# Changing a nanobody's interface with a bacterial HIT-like protein

The target was a HIT-like protein from bacteria: MSSIFTKIINGEIPSYKIYENEKVYAFLDIHPATRGHTLVVPKIEVDYFADVPADYATALMTAAQTISKALDQATGCKRTQLIIAGRDVPHTHIHLIPSENIGDIRTSDTLTFSDEEMEDIQEKIIAFL

The starting binder was a 120-residue nanobody: EVQLVESGGGLVQPGRSLTLSCAASGFTVSTKRMGWYRQAPGKQRELVAAIRRHNINYIDSVRGRFTISRDNAKNSIYLQMNSLRPEDTALYYCARVKISYEYWDDSDYWGQGTQVTVSS

Structure prediction before any mutation:
């Protein structure tokens, strides 16, 4: 049974897509910790980050670097923080969280944005990629 | 009142093409995420394609064969379906698409749909 992220990758579930290449898919979290909170996932379904094949792990981190620079510019944040926690979805995902403070990485304190607000930040991020 | 009217379905042979149309009233299509869903007999309804501004989404099974587009002047969206296969046989619905990573049929939904049948 495929994960929800695999369904997003294959188009069964629509997303606020940010970036895609052969190994990586990235999209906005709809329960964001901060405006622009982005998830970066491998196109293979591996639960635990430590089990991700090396070539996919490399592709993930390279994409995360590229997207983080775009997030910094799109949001004006002090720095994008990166977390791999792997709790609710059994599919490796990197959280990229535009942040002013270290504490902004608390994924349990989420914000709500309208579809229009989500699309506006999506387009701004894409413009810096 | 929001209305979506689908048209363009029909019976075609495998490998052929059809263009589905969806005319919208009561809102402006360019300000919303619009898409096509399909439901084959005995199957769950599935998203086929969606468009919002410059972002386009396709389910893997149609990528490269189907093209969604929008005509703002006619307040309409279209689905160009090329290289049709028997498994594309379904009732096709136009809808406003809501992004929820938990839903598959959480769209405003009108009309009877338009039937596409692909058979020899």

All structures and outcomes here were computed, and none was tested in the laboratory. Residues are numbered sequentially along each chain, not by an antibody scheme.

The target site included a helix bearing Ile4, Phe5 and Ile8, a loop from Gly11 to Lys17, strand residues Phe27, Leu28 and Leu39, and a loop from Asp29 to His31. An acidic helical stretch contributed Asp115, Glu116, Glu119, Gln122 and Glu123. Each round changed the binder and was compared with the parent sequence, the best design up to that point.

## Round 1: Arg33Ser

Arg33Ser, in CDR1, lowered predicted affinity. The arginine had formed salt bridges with target Asp115 and Glu119, which a short, neutral serine cannot replace. The variant could not be placed reliably and was dropped.

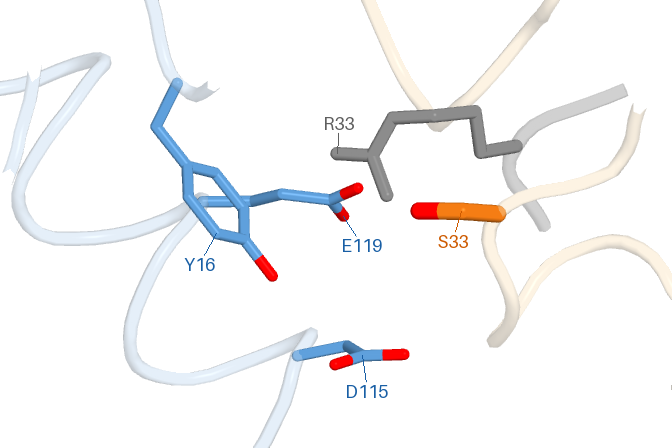
Arg33Ser near target Tyr16, Asp115 and Glu119, with the old side chain gray, the new one orange and target residues blue. These views use one predicted model apiece and draw its polar contacts as dashes; only those that persist from model to model count as bonds in the text.

## Round 2: Arg33Trp and Ile59Val

Arg33Trp and the CDR2 change Ile59Val were together computed to be favorable. Tryptophan gave up the salt bridges but lay against target Pro14 and Tyr16, hydrogen bonding to the latter. Isoleucine had rested on target Glu12, whereas valine only grazed that loop. This round alone could credit neither change, and both entered the parent sequence.

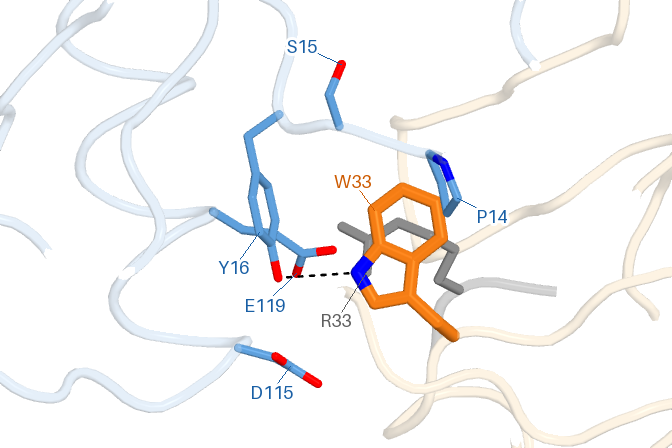
Arg33Trp with target Pro14, Tyr16, Asp115 and Glu119.

## Round 3: Asn55Tyr

With Asn55Tyr in CDR2, the nanobody was much less likely to bind, by the model. Asparagine had hydrogen bonded to target Gln122. The ring may have been too bulky, but no dependable pose emerged to confirm this.

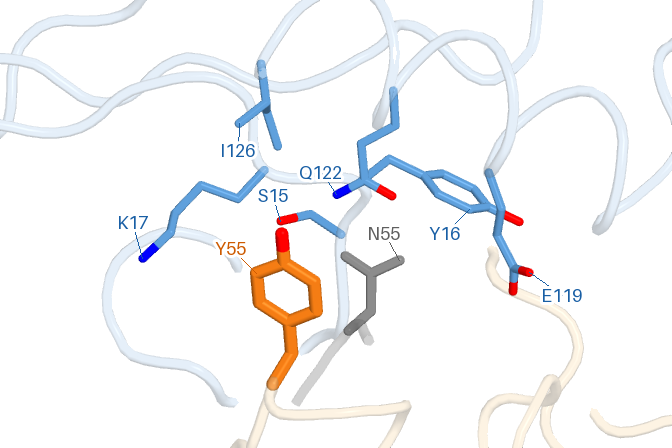
Asn55Tyr beside target Tyr16, Glu119 and Gln122.

## Round 4: His54Arg

Predicted affinity was higher with His54Arg in CDR2. Histidine had scarcely reached target Glu123, while the longer, positively charged arginine formed a salt bridge with it. Binder Tyr101 also gained contact with target Ser15. The change was carried forward.

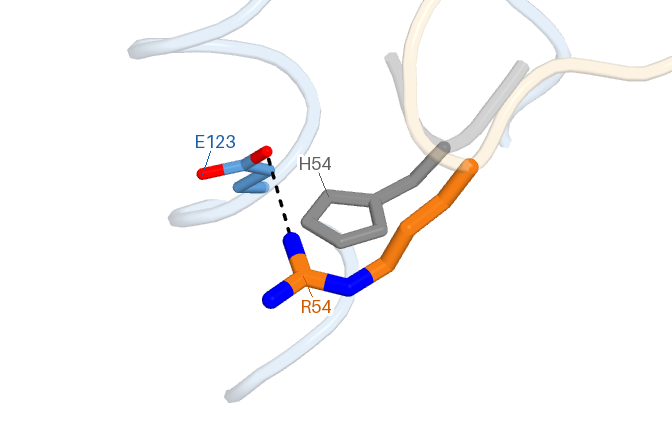
His54Arg and target Glu123.

## Round 5: Trp33Asn

Trp33Asn was computed to be strongly unfavorable. It removed the ring that had covered target Pro14 and Tyr16 and hydrogen bonded to Tyr16, leaving the binder's placement uncertain. As with serine, a small polar side chain probably offered too little surface.

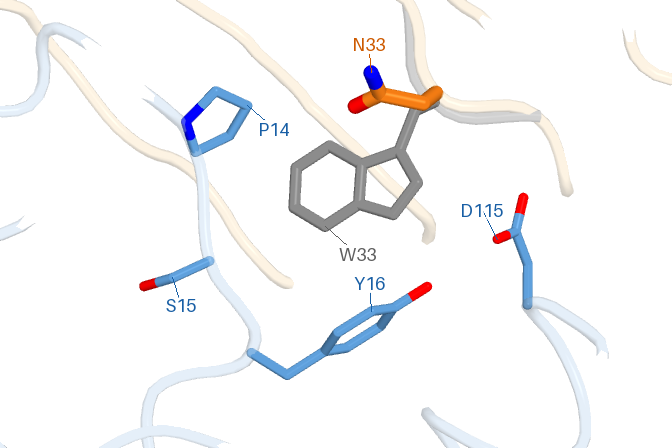
Trp33Asn, overlaid on the parent's pose, near target Pro14, Tyr16 and Asp115.

## Round 6: Tyr101Leu

In CDR3, Tyr101Leu reduced predicted affinity. Tyrosine had nestled against target Ile8, Ser15, Phe27 and Ile30 and hydrogen bonded to the Leu28 backbone. Leucine met only target Ile4 and Ile30, suggesting that hydrophobicity could not substitute for a broad ring.

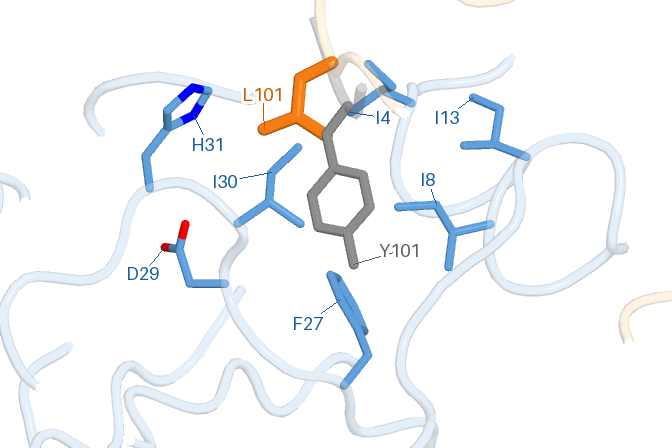
Tyr101Leu among target Ile4, Ile8, Phe27 and Ile30.

## Round 7: Val59Ile

The reversion Val59Ile was computed to be unfavorable. Isoleucine again leaned on target Glu12, but binder Arg54 lost its salt bridge to target Glu123, and binder Tyr101 left target Ser15. The extra bulk may have shifted the nanobody. Valine stayed, now supported by a direct comparison.

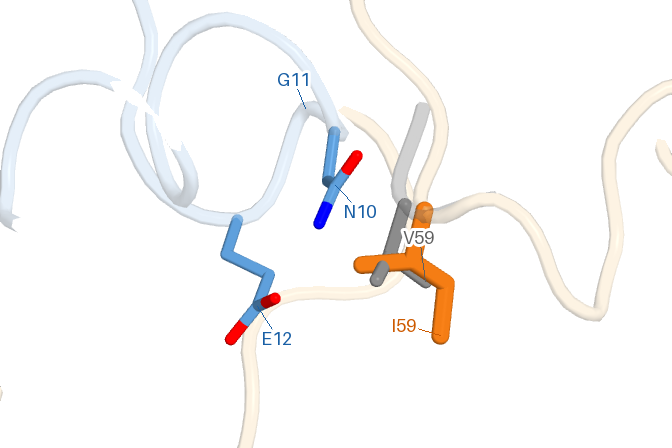
Val59Ile alongside target Asn10, Gly11 and Glu12.

## Round 8: Arg53Leu

Arg53Leu, in CDR2, gave a much lower predicted affinity. Leucine still touched target Glu119 but could not keep arginine's salt bridge to it. Neighboring binder Arg52 gained a salt bridge to target Asp115 while losing its packing against Glu119. Charge thus appeared to matter opposite this acidic helix.

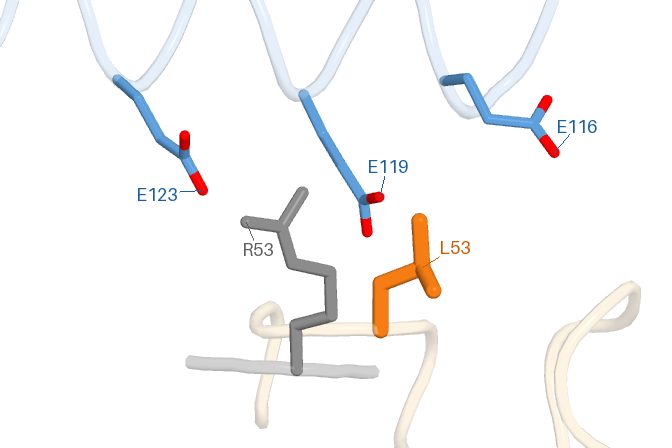
Arg53Leu with target Glu116, Glu119 and Glu123.

## Round 9: Arg54Thr and Tyr101Phe

Combining Arg54Thr with Tyr101Phe made binding less likely, by the model. Threonine forfeited the salt bridge to target Glu123. Phenylalanine sat among target Ile4, Ile8, Phe27, Asp29 and Ile30, but lacked tyrosine's hydrogen bond to the Leu28 backbone. Either loss could have contributed.

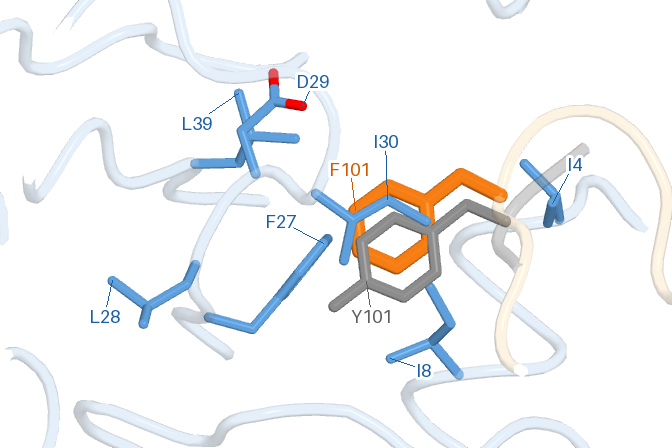
Tyr101Phe near target Ile4, Ile8, Phe27, Leu28 and Ile30.

## Round 10: Arg54Lys and Asn57Leu

The CDR2 pair Arg54Lys and Asn57Leu sharply lowered predicted affinity. In the parent sequence, Arg54 paired with target Glu123, while Asn57 hydrogen bonded to the target Gly11 backbone and rested against Gly11 and Pro14. The variant had no trustworthy pose, so its contacts offered no explanation.

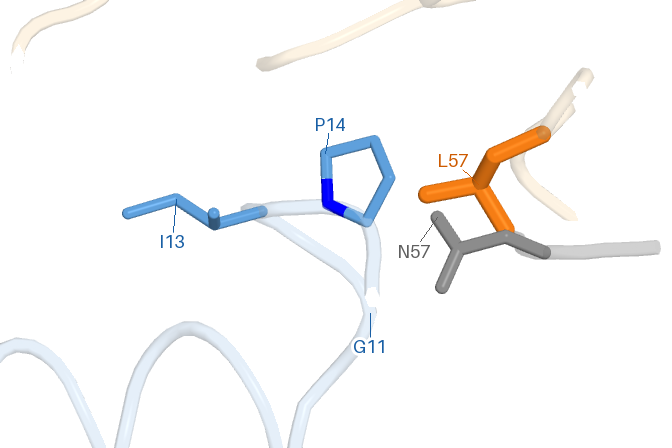
Asn57Leu beside target Gly11, Ile13 and Pro14.

## Round 11: Asn57Gly and Val59Tyr

Asn57Gly with Val59Tyr was computed to be highly unfavorable. Glycine removed the amide that had bonded to target Gly11, and tyrosine added bulk where valine had skimmed target Asn10 to Glu12. Lost bonding and crowding were both plausible causes, though the model settled on no clear arrangement.

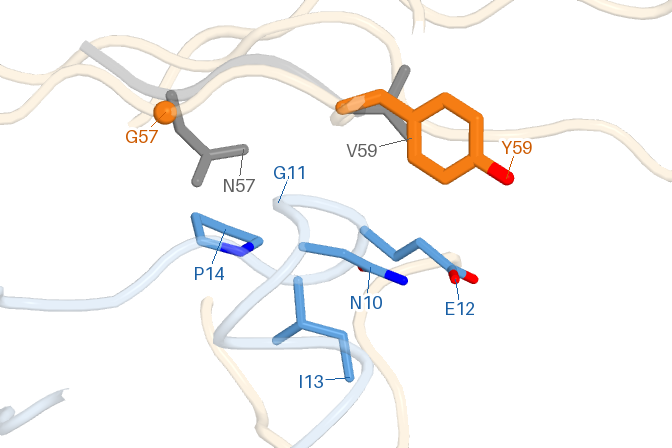
Asn57Gly and Val59Tyr along target Asn10 to Pro14.

## Round 12: Arg54Lys and Asn57Ser

Arg54Lys and Asn57Ser together gave a lower predicted affinity. Lysine only brushed target Glu119 and Glu123, without arginine's salt bridge. Serine kept contact with target Pro14 but lost the Gly11 hydrogen bond, and binder Leu47 parted from target Glu12. The setback was milder than in round 10, suggesting that serine was better tolerated than leucine.

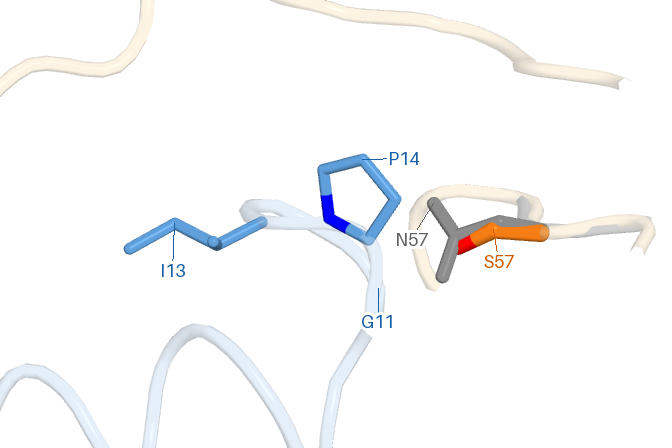
Asn57Ser with target Gly11, Ile13 and Pro14.

## Round 13: Tyr58His and Glu102Phe

Tyr58His in CDR2 and Glu102Phe in CDR3 left the design far less likely to bind, by the model. Position 58 stayed at the fringe of target Asn10 and Gly11. Phenylalanine, like glutamate, grazed target His31, and also approached Ile4 and Asp88. Binder Tyr101 traded target Ser15 for Ile4. These modest differences did not explain so large a drop.

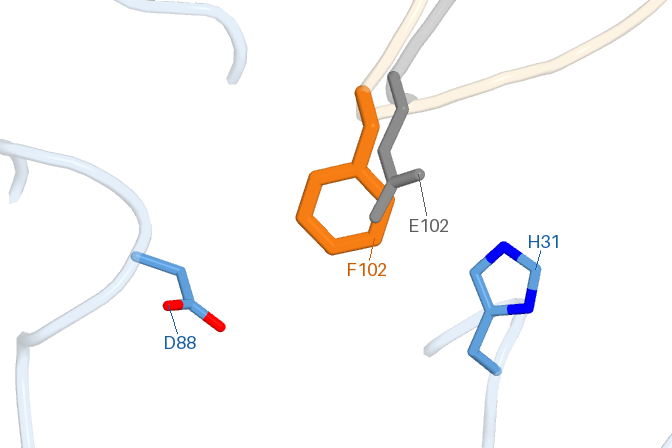
Glu102Phe near target His31 and Asp88.

## Round 14: Tyr101Trp

Tyr101Trp gave a much higher predicted affinity. Tryptophan kept tyrosine's contacts with target Ile8, Phe27 and Ile30 and added Ile4, Phe5, Asp29, His31 and Leu39. Filling this largely hydrophobic pocket apparently outweighed losing the target Ser15 contact and Leu28 hydrogen bond. Elsewhere, binder Val59 settled against target Gly11, and binder Ile99 left target Tyr16. Trp101 joined the parent sequence.

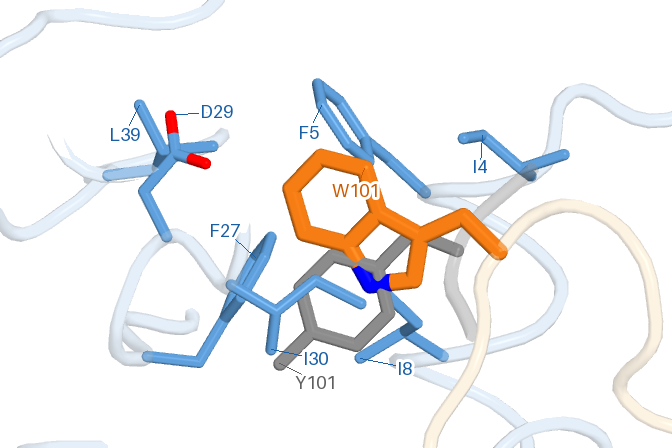
Tyr101Trp among target Ile4, Phe5, Ile8, Phe27, Ile30 and Leu39.

## Round 15: Asn57Lys

Asn57Lys was computed to be very unfavorable, and no reliable complex was found. A long, charged lysine probably could not mimic the compact amide's fit against target Gly11 and Pro14 or its backbone hydrogen bond. This single change showed that position 57 mattered on its own.

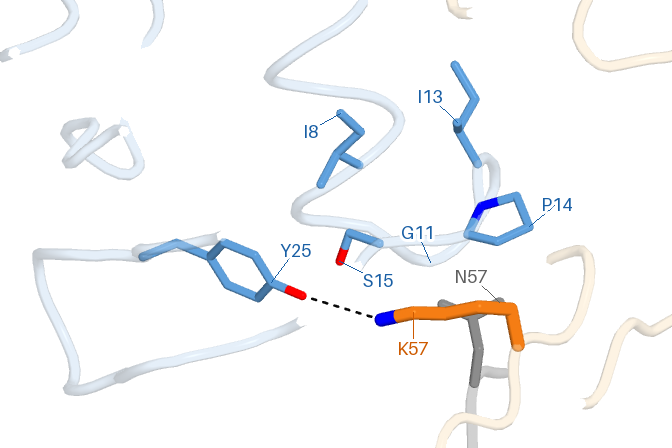
Asn57Lys near target Gly11, Ile13, Pro14 and Tyr25.

## Round 16: Arg53Val and Trp101Thr

With Arg53Val and Trp101Thr, predicted affinity was far lower. Valine touched target Glu119 without arginine's salt bridge, and threonine retained only target Ile30 and His31 from tryptophan's pocket. Binder Trp104 replaced Ile99 against target Pro14, and binder Val59 lost its packing on target Gly11. Each change's share could not be separated.

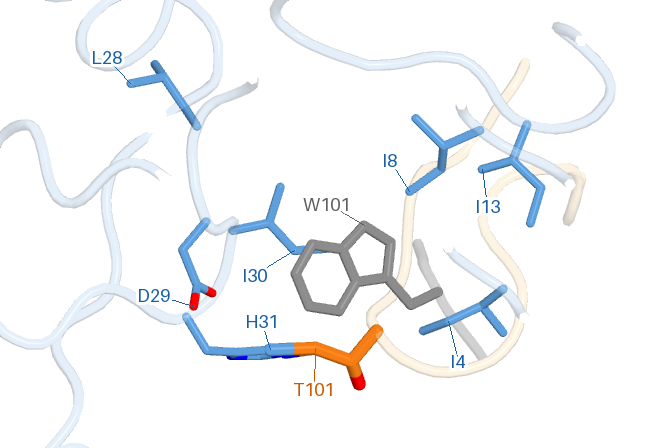
Trp101Thr with target Ile4, Ile8, Ile30 and His31.

## Round 17: Asn55Leu

Asn55Leu made binding much less likely, by the model. Asparagine by now hydrogen bonded to target Glu119 and Gln122. Leucine pressed against both and against target Tyr16, which lost its packing with binder Trp33. Taken with the tyrosine variant, this suggested that hydrophobic contact could not replace the small amide's hydrogen bonds.

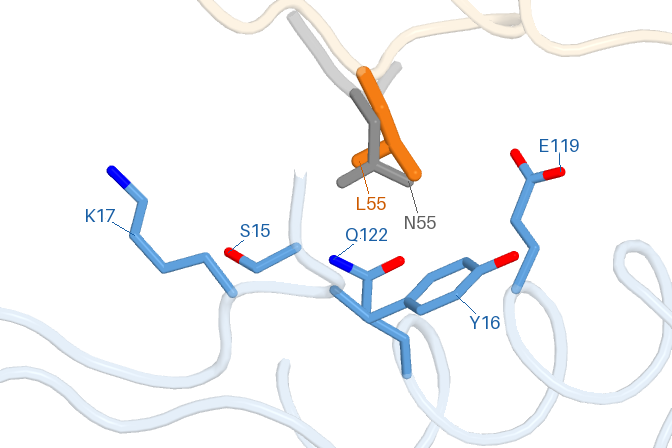
Asn55Leu beside target Tyr16, Glu119 and Gln122.

## Round 18: Trp101Lys

Trp101Lys was computed to be strongly unfavorable. Of tryptophan's broad contacts, lysine kept only target His31. A slender, charged chain was presumably ill suited to the nonpolar pocket, and the parent sequence stood.

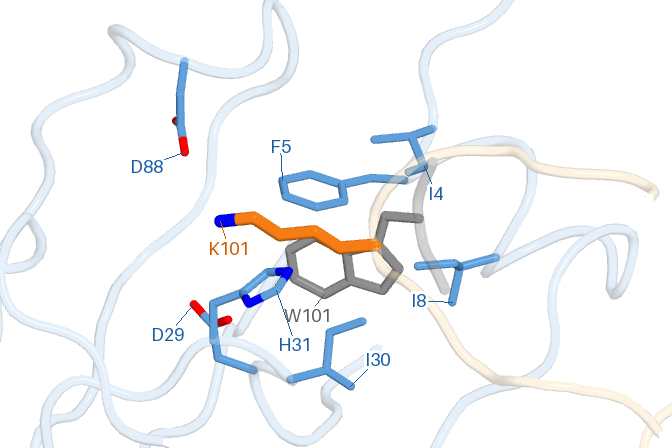
Trp101Lys near target Ile4, Phe5, Ile8, His31 and Asp88.

## The resulting design

The best design came from round 14 and carried Arg33Trp, His54Arg, Ile59Val and Tyr101Trp. Its predicted affinity was much higher than at the start, and its interface was modelled with confidence.

Its sequence was: EVQLVESGGGLVQPGRSLTLSCAASGFTVSTKWMGWYRQAPGKQRELVAAIRRRNINYVDSVRGRFTISRDNAKNSIYLQMNSLRPEDTALYYCARVKISWEYWDDSDYWGQGTQVTVSS

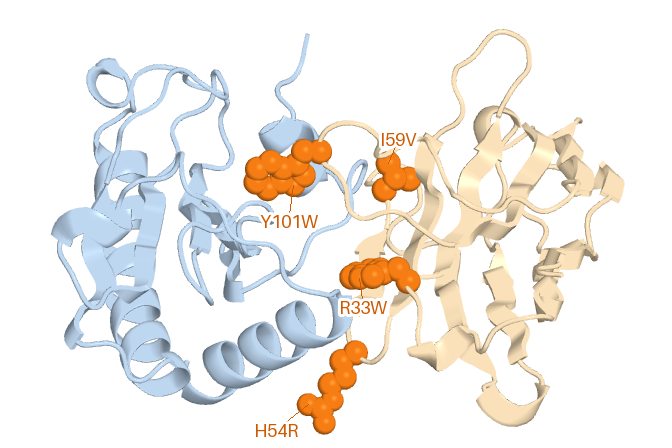
The final complex, with the target pale blue, the binder pale orange and side chains that differ from the start as orange spheres.

## What this target wants from a binder

The predictions favored a large aromatic side chain at binder position 101, above all tryptophan, in the pocket around target Ile4, Phe5, Ile8, Phe27 and Ile30. They also favored tryptophan at 33 against target Tyr16, although its advantage over arginine was seen only alongside Ile59Val.

Facing the acidic helix, they favored arginine at binder positions 53 and 54, though the Arg54 salt bridge was not among the final model's main contacts. Asparagine was preferred at 55, bonding to target Glu119 and Gln122, and at 57, bonding to the target Gly11 backbone. Valine suited position 59 better than isoleucine.

By the model, the changes to avoid were small polar residues at 33, uncharged replacements at 53, leucine or tyrosine at 55, lysine at 57 and nonaromatic side chains at 101.